# Computed Changes at a Nanobody Interface with Spirochaetales Cas2

The most distinctive residue of this site is a phenylalanine at the end of a helix, an aromatic side chain with a lysine before it and a glycine after it. It belongs to Cas2, a CRISPR-associated endoribonuclease from Spirochaetales that takes part in acquiring new CRISPR spacers. The chain shown may be one domain of the protein.

Target sequence: MIWLVSYDIANPKRLNKVAAYCEKFGLRLQKSTFQIDTEKDILENLLEGLKEIMNRKYDSIVIYPLCEDCRRLSLTDGPNNIINPDEVIFL

The binder is a nanobody, which meets its target mainly through three variable loops, CDR1 to CDR3. Its residues are numbered sequentially along the chain shown, not by an antibody scheme.

Starting binder sequence: QVQLVESGGGLVQAEGSLRLSCLVSGDIDDIPWLGWYRQAPGKQREFVARIIIDDITKYADSVRGRFTISKDNSKKTLYLQMGSLQPEDTAVYYCRLVGSRSYWGQGTQVTVSS

Here is the predicted structure of the unmutated complex.
């Protein structure tokens, strides 16, 4: 199942830690957005770690599940797109 | 491929100490989430301790103050220092790595006699 993880981290040191942590679980789509293709239990372990790094007073995180139909309807502008490994992309 | 190999288990008397090791091998440069679980006979596998990044630790209440989790990134090795061991700590101890996937070791037996 694909998840979109997007965060807003107020401190540069915490931001770097959050980004480095997320990179071990999935693909960066934007500066603060990752695509994570995993099971919900692994996602829960990711969240456990993020909560230990983040300051809940100043930082926030949002996680969306992304179904196949939702991926086809998604709009992107910029260098990165939501990636379906089985899909051919024409430019 | 990632592999986890535990070692350091054995038979020890109550109030004794053991140090478990978990060697991480394979195509992984950084290890974001490492932990220990244990399973006593006839019970479900339970959480013992975990370490995130390099220094953010958490312990189960039953082992807090007696066990210490640590890691050595240069050796790709996770440790569990177990002190003040009791018969209730008897279990198979499993190493776990969590990243894009979850990986488990095969386990090492710890037996604490009274």

The phenylalanine is Phe25, flanked by Lys24 and Gly26. All structures and binding outcomes here are computed; none is a laboratory result. For the starting binder, the model finds no reliable placement on Cas2, so its contacts cannot be described.

## 1. Ile53Arg

The change Ile53Arg, in CDR2, likely makes the mutant a looser binder than the best design so far, here the starting binder. It replaces a greasy side chain with a long, positively charged one. Neither form has a dependable placement, so the contacts do not explain the loss. Ile53 stays.

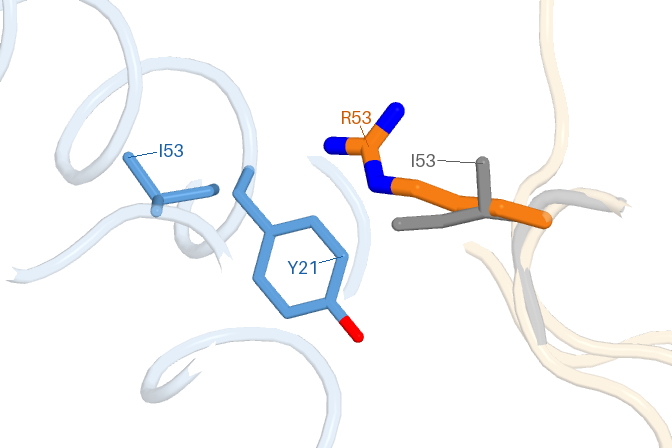
Close-up of Ile53Arg, with the old binder laid onto the new pose: old side chain gray, new one orange, and the target's Tyr21 and Ile53 blue. In every panel, a dashed line is a polar contact in that particular model; the discussion ignores those that don't recur across predictions.

## 2. Trp33Asp, Ile56Arg, Arg96Asn and Gly99Ile

If Trp33Asp (CDR1), Ile56Arg (CDR2), Arg96Asn and Gly99Ile (both CDR3) were made together, predicted binding would probably be about the same. The mutant exchanges an aromatic for an acid, an aliphatic for a base, a base for a neutral amide, and glycine for a bulky aliphatic. With no trustworthy pose before or after, the separate effects cannot be told apart. None of the four is carried forward.

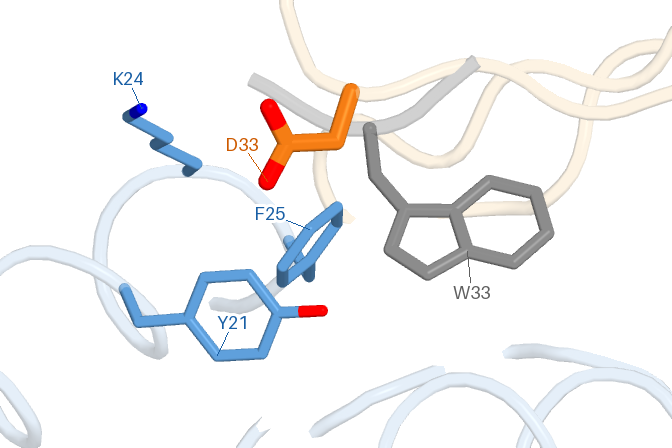
Close-up of Trp33Asp, with the old binder laid onto the new pose and the target's Tyr21, Lys24 and Phe25 drawn.

## 3. Arg96Pro

As for Arg96Pro, in CDR3, the mutant is predicted to bind worse than the best design so far. Proline removes the positive charge and stiffens the backbone. Either could matter, but the model offers no firm contacts by which to choose. Arg96 is kept.

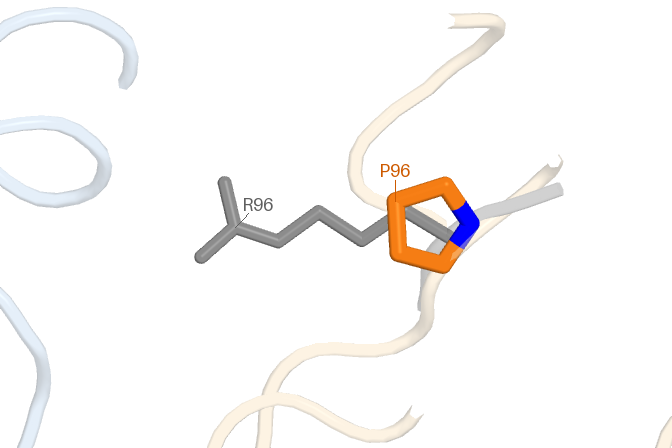
Close-up of Arg96Pro, with the old binder laid onto the new pose and no target residue close enough to be drawn.

## 4. Pro32Phe, Ile52Thr, Ser100Asn and Ser102Thr

Predicted binding under Pro32Phe (CDR1), Ile52Thr (CDR2), Ser100Asn and Ser102Thr (both CDR3) is impaired. The mutant gains an aromatic ring at 32, loses greasy surface at 52, and keeps polar side chains at 100 and 102. The interface remains unresolved, so no single change can be blamed. All four are dropped.

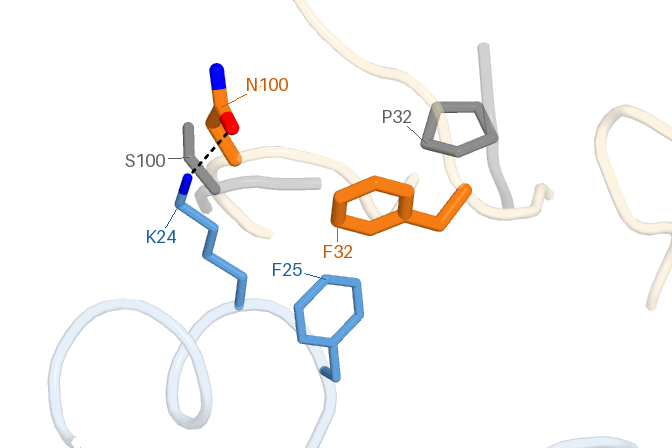
Close-up of Pro32Phe and Ser100Asn, with the old binder laid onto the new pose and the target's Lys24 and Phe25 drawn.

## 5. Ile31Tyr

Modelling Ile31Tyr, in CDR1, suggests far better binding to the target. The mutant is now placed with confidence, yet Tyr31 itself makes no lasting contact with Cas2. Its benefit may be indirect, through the binder's own loop, but the contacts do not show how. Tyr31 is carried forward in the new best design.

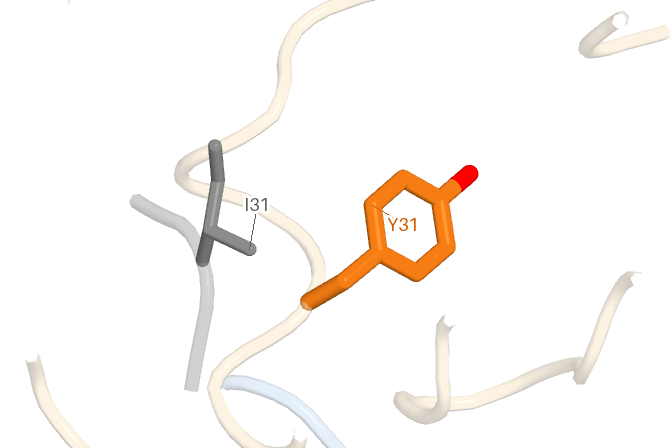
Close-up of Ile31Tyr, with no target residue close enough to be drawn.

## 6. Pro32Ala, Trp33Val, Val98Ile and Arg101Thr

Against the target, the mutant with Pro32Ala and Trp33Val (CDR1) and Val98Ile and Arg101Thr (CDR3) is expected to perform worse than the best design so far. Ala32 still covers the target's Tyr21, Lys24 and Phe25, as Pro32 did. Trp33, however, lay against Asn45 and hydrogen-bonded to Glu48, whereas Val33 touches only Tyr21. Ile98 exchanges Ile42 for Phe25 and keeps Asn45; residue 101 is peripheral in both forms. Binder salt bridges from Asp30 to Lys24 and from Arg50 to Glu52 also vanish. Lost polar contacts may contribute, but the four changes cannot be separated, and none is kept.

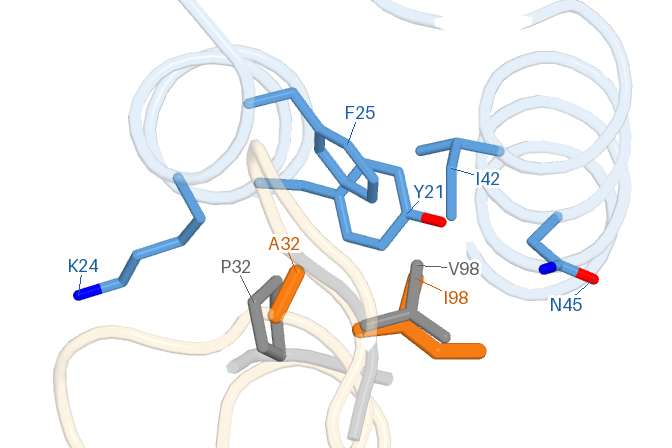
Close-up of Pro32Ala and Val98Ile, with the target's Tyr21, Lys24, Phe25, Ile42 and Asn45 drawn.

## 7. Val98His

The change Val98His, in CDR3, likely makes the mutant a much looser binder than the best design so far. Val98 rests on Ile42 and Asn45; His98 keeps Ile42 and reaches Phe25 instead of Asn45. Elsewhere, Trp33 loses its hydrogen bond to Glu48 and Ser100 its contact with Phe25. The more polar histidine may fit poorly while Trp33 is its neighbour in the interface. Val98 remains.

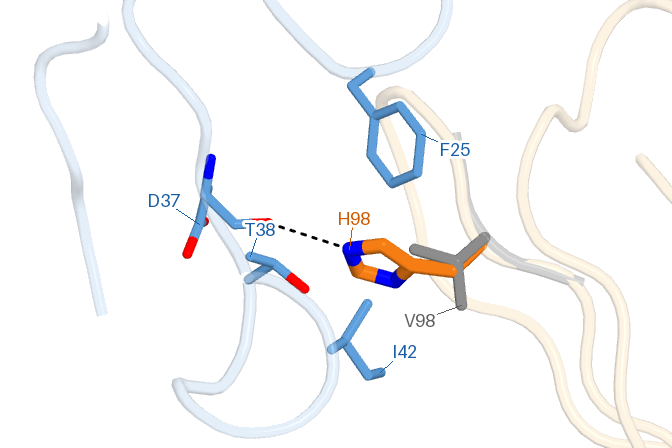
Close-up of Val98His, with the old binder laid onto the new pose and the target's Phe25, Asp37, Thr38 and Ile42 drawn.

## 8. Ile53Leu and Ser100Gln

If Ile53Leu (CDR2) and Ser100Gln (CDR3) were made together, predicted binding would probably be improved. Leu53 keeps the contacts of the old side chain with the target's Tyr21 and Ile53, and adds Lys17. Gln100 retains the backbone-to-backbone hydrogen bond with Lys24 and the packing against Phe25. The wider greasy contact at 53 may help, although the pair is not separated and Asp30 loses its salt bridge with Lys24. Both changes are carried forward.

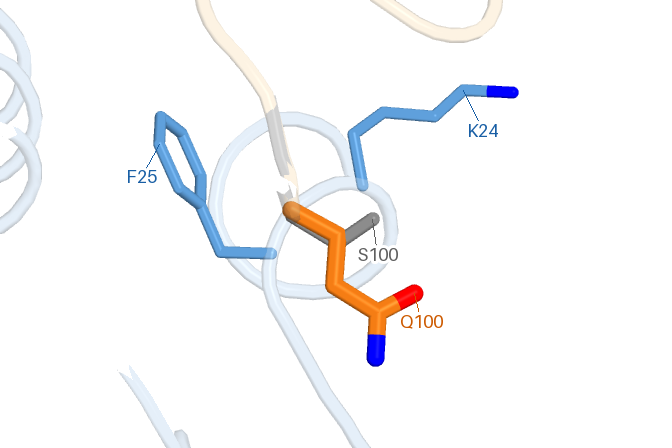
Close-up of Ser100Gln, with the target's Lys24 and Phe25 drawn.

## 9. Trp33Met and Gln100Pro

As for Trp33Met (CDR1) with Gln100Pro (CDR3), the mutant is predicted to bind far worse. Met33 still lies on Asn45 but loses the hydrogen bond to Glu48. Pro100 loses the backbone pairing with Lys24 and only grazes Lys24, Phe25 and Thr38. Proline has no backbone N–H, which may explain the lost pairing, but the two changes act together here. Trp33 and Gln100 stay.

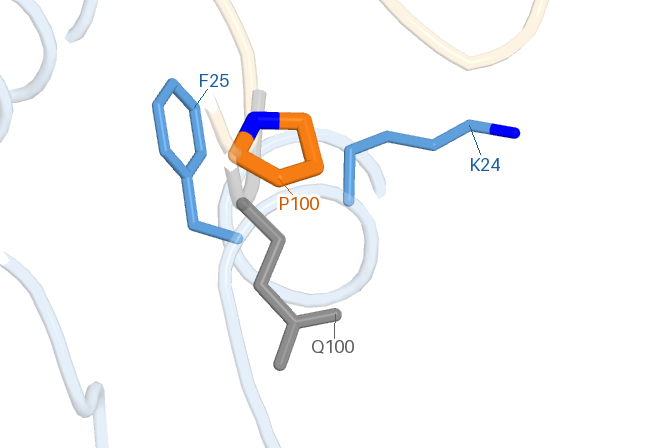
Close-up of Gln100Pro, with the target's Lys24 and Phe25 drawn.

## 10. Trp33Gln and Leu53Tyr

Predicted binding under Trp33Gln (CDR1) and Leu53Tyr (CDR2) is severely impaired. Before the changes, Trp33 touches Asn45 and Glu48, while Leu53 covers Lys17, Tyr21 and the target's Ile53. Afterwards the model no longer places the mutant reliably. Both new side chains are more polar than leucine, which may suit this surface less well, but their shares are unknown. Neither is kept.

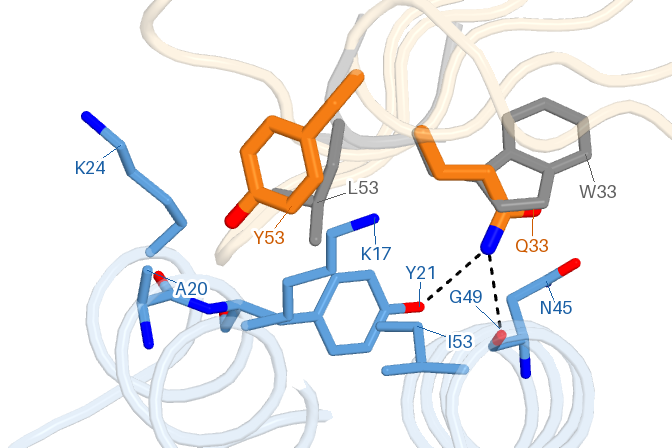
Close-up of Trp33Gln and Leu53Tyr, with the target's Lys17, Ala20, Tyr21, Lys24, Asn45, Gly49 and Ile53 drawn.

## 11. Trp33Met

Modelling Trp33Met alone suggests poorer binding to the target. Met33 keeps its place on Asn45 but not the hydrogen bond to Glu48. Lys58 gains a salt bridge with Glu52, while Arg96 loses one with Asp41 and Val98 leaves Ile42. Methionine's poor hydrogen-bonding ability is a plausible cause in this pose. Trp33 remains in the best design so far.

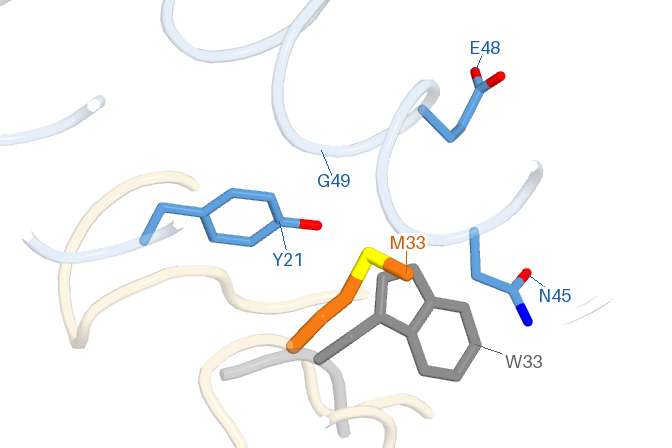
Close-up of Trp33Met, with the target's Tyr21, Asn45, Glu48 and Gly49 drawn.

## 12. Trp33Ile, Leu34Ile, Val98His and Arg101Thr

Against the target, the mutant with Trp33Ile and Leu34Ile (CDR1) and Val98His and Arg101Thr (CDR3) is expected to perform better than the best design so far. The pose shifts. Ile33 now meets Phe25, Ile42, Asn45 and Leu46, where Trp33 had Asn45 and Glu48. His98 keeps Phe25 and Ile42 but leaves Asn45; residues 34 and 101 make no lasting contact. Arg50 trades salt bridges with Glu48 and Glu52 for one with Asp41, and adds Ile42 and Asn45. Broader greasy contact at 33 may help, but no change earns the credit alone. All four are carried forward.

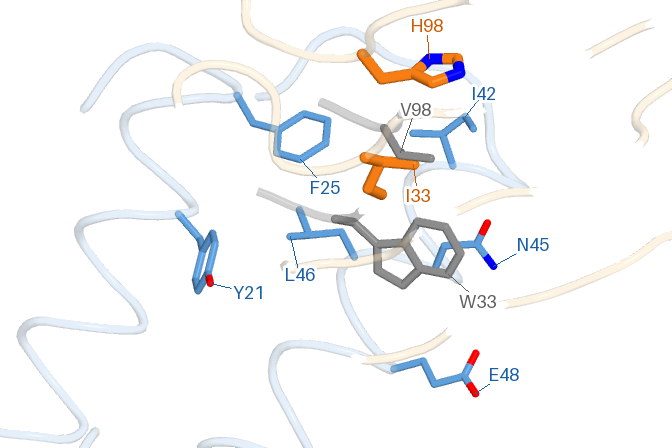
Close-up of Trp33Ile and Val98His, with the target's Tyr21, Phe25, Ile42, Asn45, Leu46 and Glu48 drawn.

## 13. Leu53Phe

The change Leu53Phe, in CDR2, likely makes the mutant a looser binder than the best design so far. Phe53 keeps the packing against Tyr21, Leu46, Gly49 and Leu50 and adds the target's Ile53. It loses the hydrogen bond from the residue's backbone to Tyr21, and neighbouring Asp54 loses its own to the same tyrosine. The bulkier ring may disturb this polar anchoring. Leu53 stays.

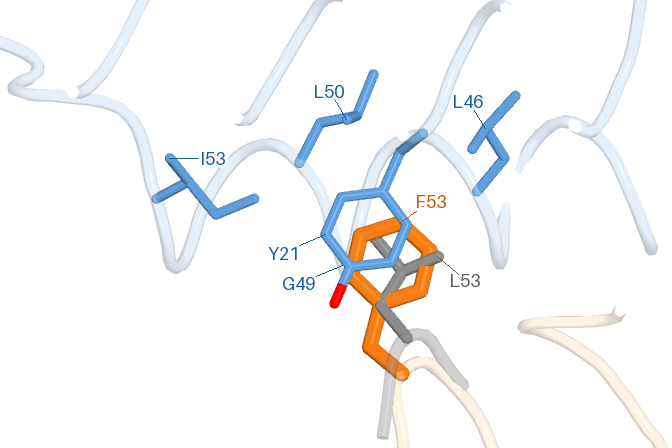
Close-up of Leu53Phe, with the target's Tyr21, Leu46, Gly49, Leu50 and Ile53 drawn.

## 14. Gln100Pro

If Gln100Pro were made alone in CDR3, predicted binding would probably be badly compromised. The Gln100 side chain hydrogen-bonds to the backbone of Glu23 and Gly26, and its backbone pairs with that of Lys24. Pro100 keeps only packing on Lys24 and Phe25. Proline lacks both the side-chain amide and the backbone N–H, a likely reason for the loss. Gln100 is kept.

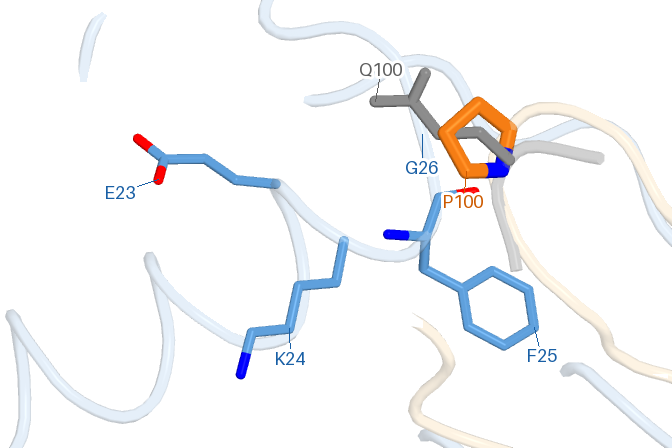
Close-up of Gln100Pro, with the target's Glu23, Lys24, Phe25 and Gly26 drawn.

## 15. Arg50Tyr

As for Arg50Tyr, in CDR2, the mutant is predicted to bind about as well as before. Arg50 forms a salt bridge with Asp41, hydrogen-bonds to Asn45 and packs against Ile42. Tyr50 gives up the first two but covers both Ile42 and Asn45, while Lys58 gains a hydrogen bond to Asn45. Aromatic contact may offset the missing charge. Arg50 stays, since the exchange brings no gain.

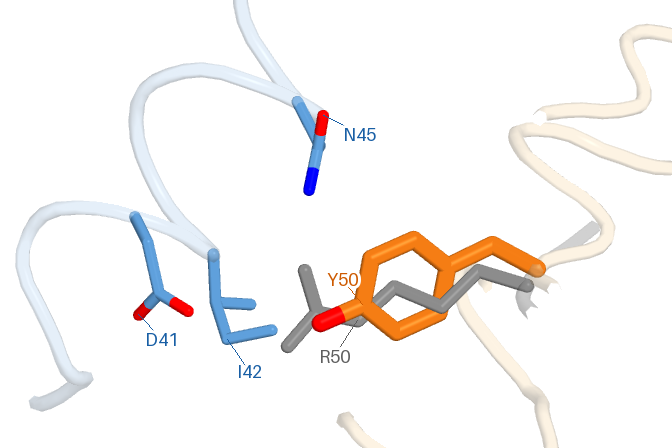
Close-up of Arg50Tyr, with the target's Asp41, Ile42 and Asn45 drawn.

## 16. Leu53Ile, Asp54Gly, His98Leu and Gln100Pro

Predicted binding under Leu53Ile and Asp54Gly (CDR2) with His98Leu and Gln100Pro (CDR3) is severely impaired. The changes touch the contacts of residues 53 and 54 with Tyr21, of His98 with Phe25 and Ile42, and of Gln100 with the Glu23–Gly26 stretch. The mutant has no dependable placement. Losing Gln100's hydrogen bonds probably matters, as Gln100Pro alone is also harmful, but the other shares stay open. All four are rejected.

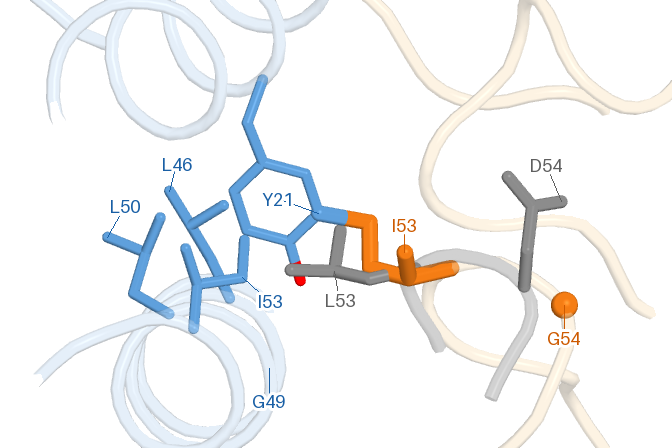
Close-up of Leu53Ile and Asp54Gly, with the target's Tyr21, Leu46, Gly49, Leu50 and Ile53 drawn.

## The final design and what the target favors

The overall best is the design from mutant 12, predicted to bind far better than the starting binder. It carries Ile31Tyr, Trp33Ile, Leu34Ile, Ile53Leu, Val98His, Ser100Gln and Arg101Thr.

Final binder sequence: QVQLVESGGGLVQAEGSLRLSCLVSGDIDDYPIIGWYRQAPGKQREFVARIILDDITKYADSVRGRFTISKDNSKKTLYLQMGSLQPEDTAVYYCRLHGQTSYWGQGTQVTVSS

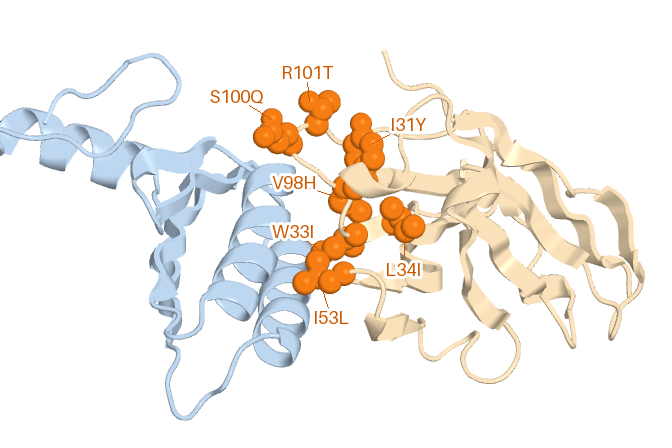
The whole final complex, with the target pale blue, the binder pale orange, and the side chains that differ from the start shown as orange spheres.

The predictions favor a binder that combines greasy contact with well-placed hydrogen bonds. The clearest lesson is at position 100, beside Phe25: glutamine, able to hydrogen-bond through side chain and backbone, is favored, and proline is to be avoided. At position 53, leucine suits the surface around Tyr21, Leu46 and Leu50; phenylalanine is worse alone, and tyrosine fails in company with another change.

Position 33 depends on its surroundings. Tryptophan is preferred to methionine in the earlier pose, yet isoleucine belongs to the better, shifted one. Histidine at 98 is likewise harmful alone beside Trp33 but part of the winning combination, so these two positions are best considered together. Tyrosine at 31 is strongly favored, for reasons the contacts leave open.

The acidic residues Glu39, Asp41 and Glu48 face Arg96, Arg50 and Lys58 of the binder. Positive charge is reasonable here but not always essential, since tyrosine serves equally well at 50. Asp55 sits near the target's Glu52, a like-charge pairing that remains untested and would be a sensible place to look next.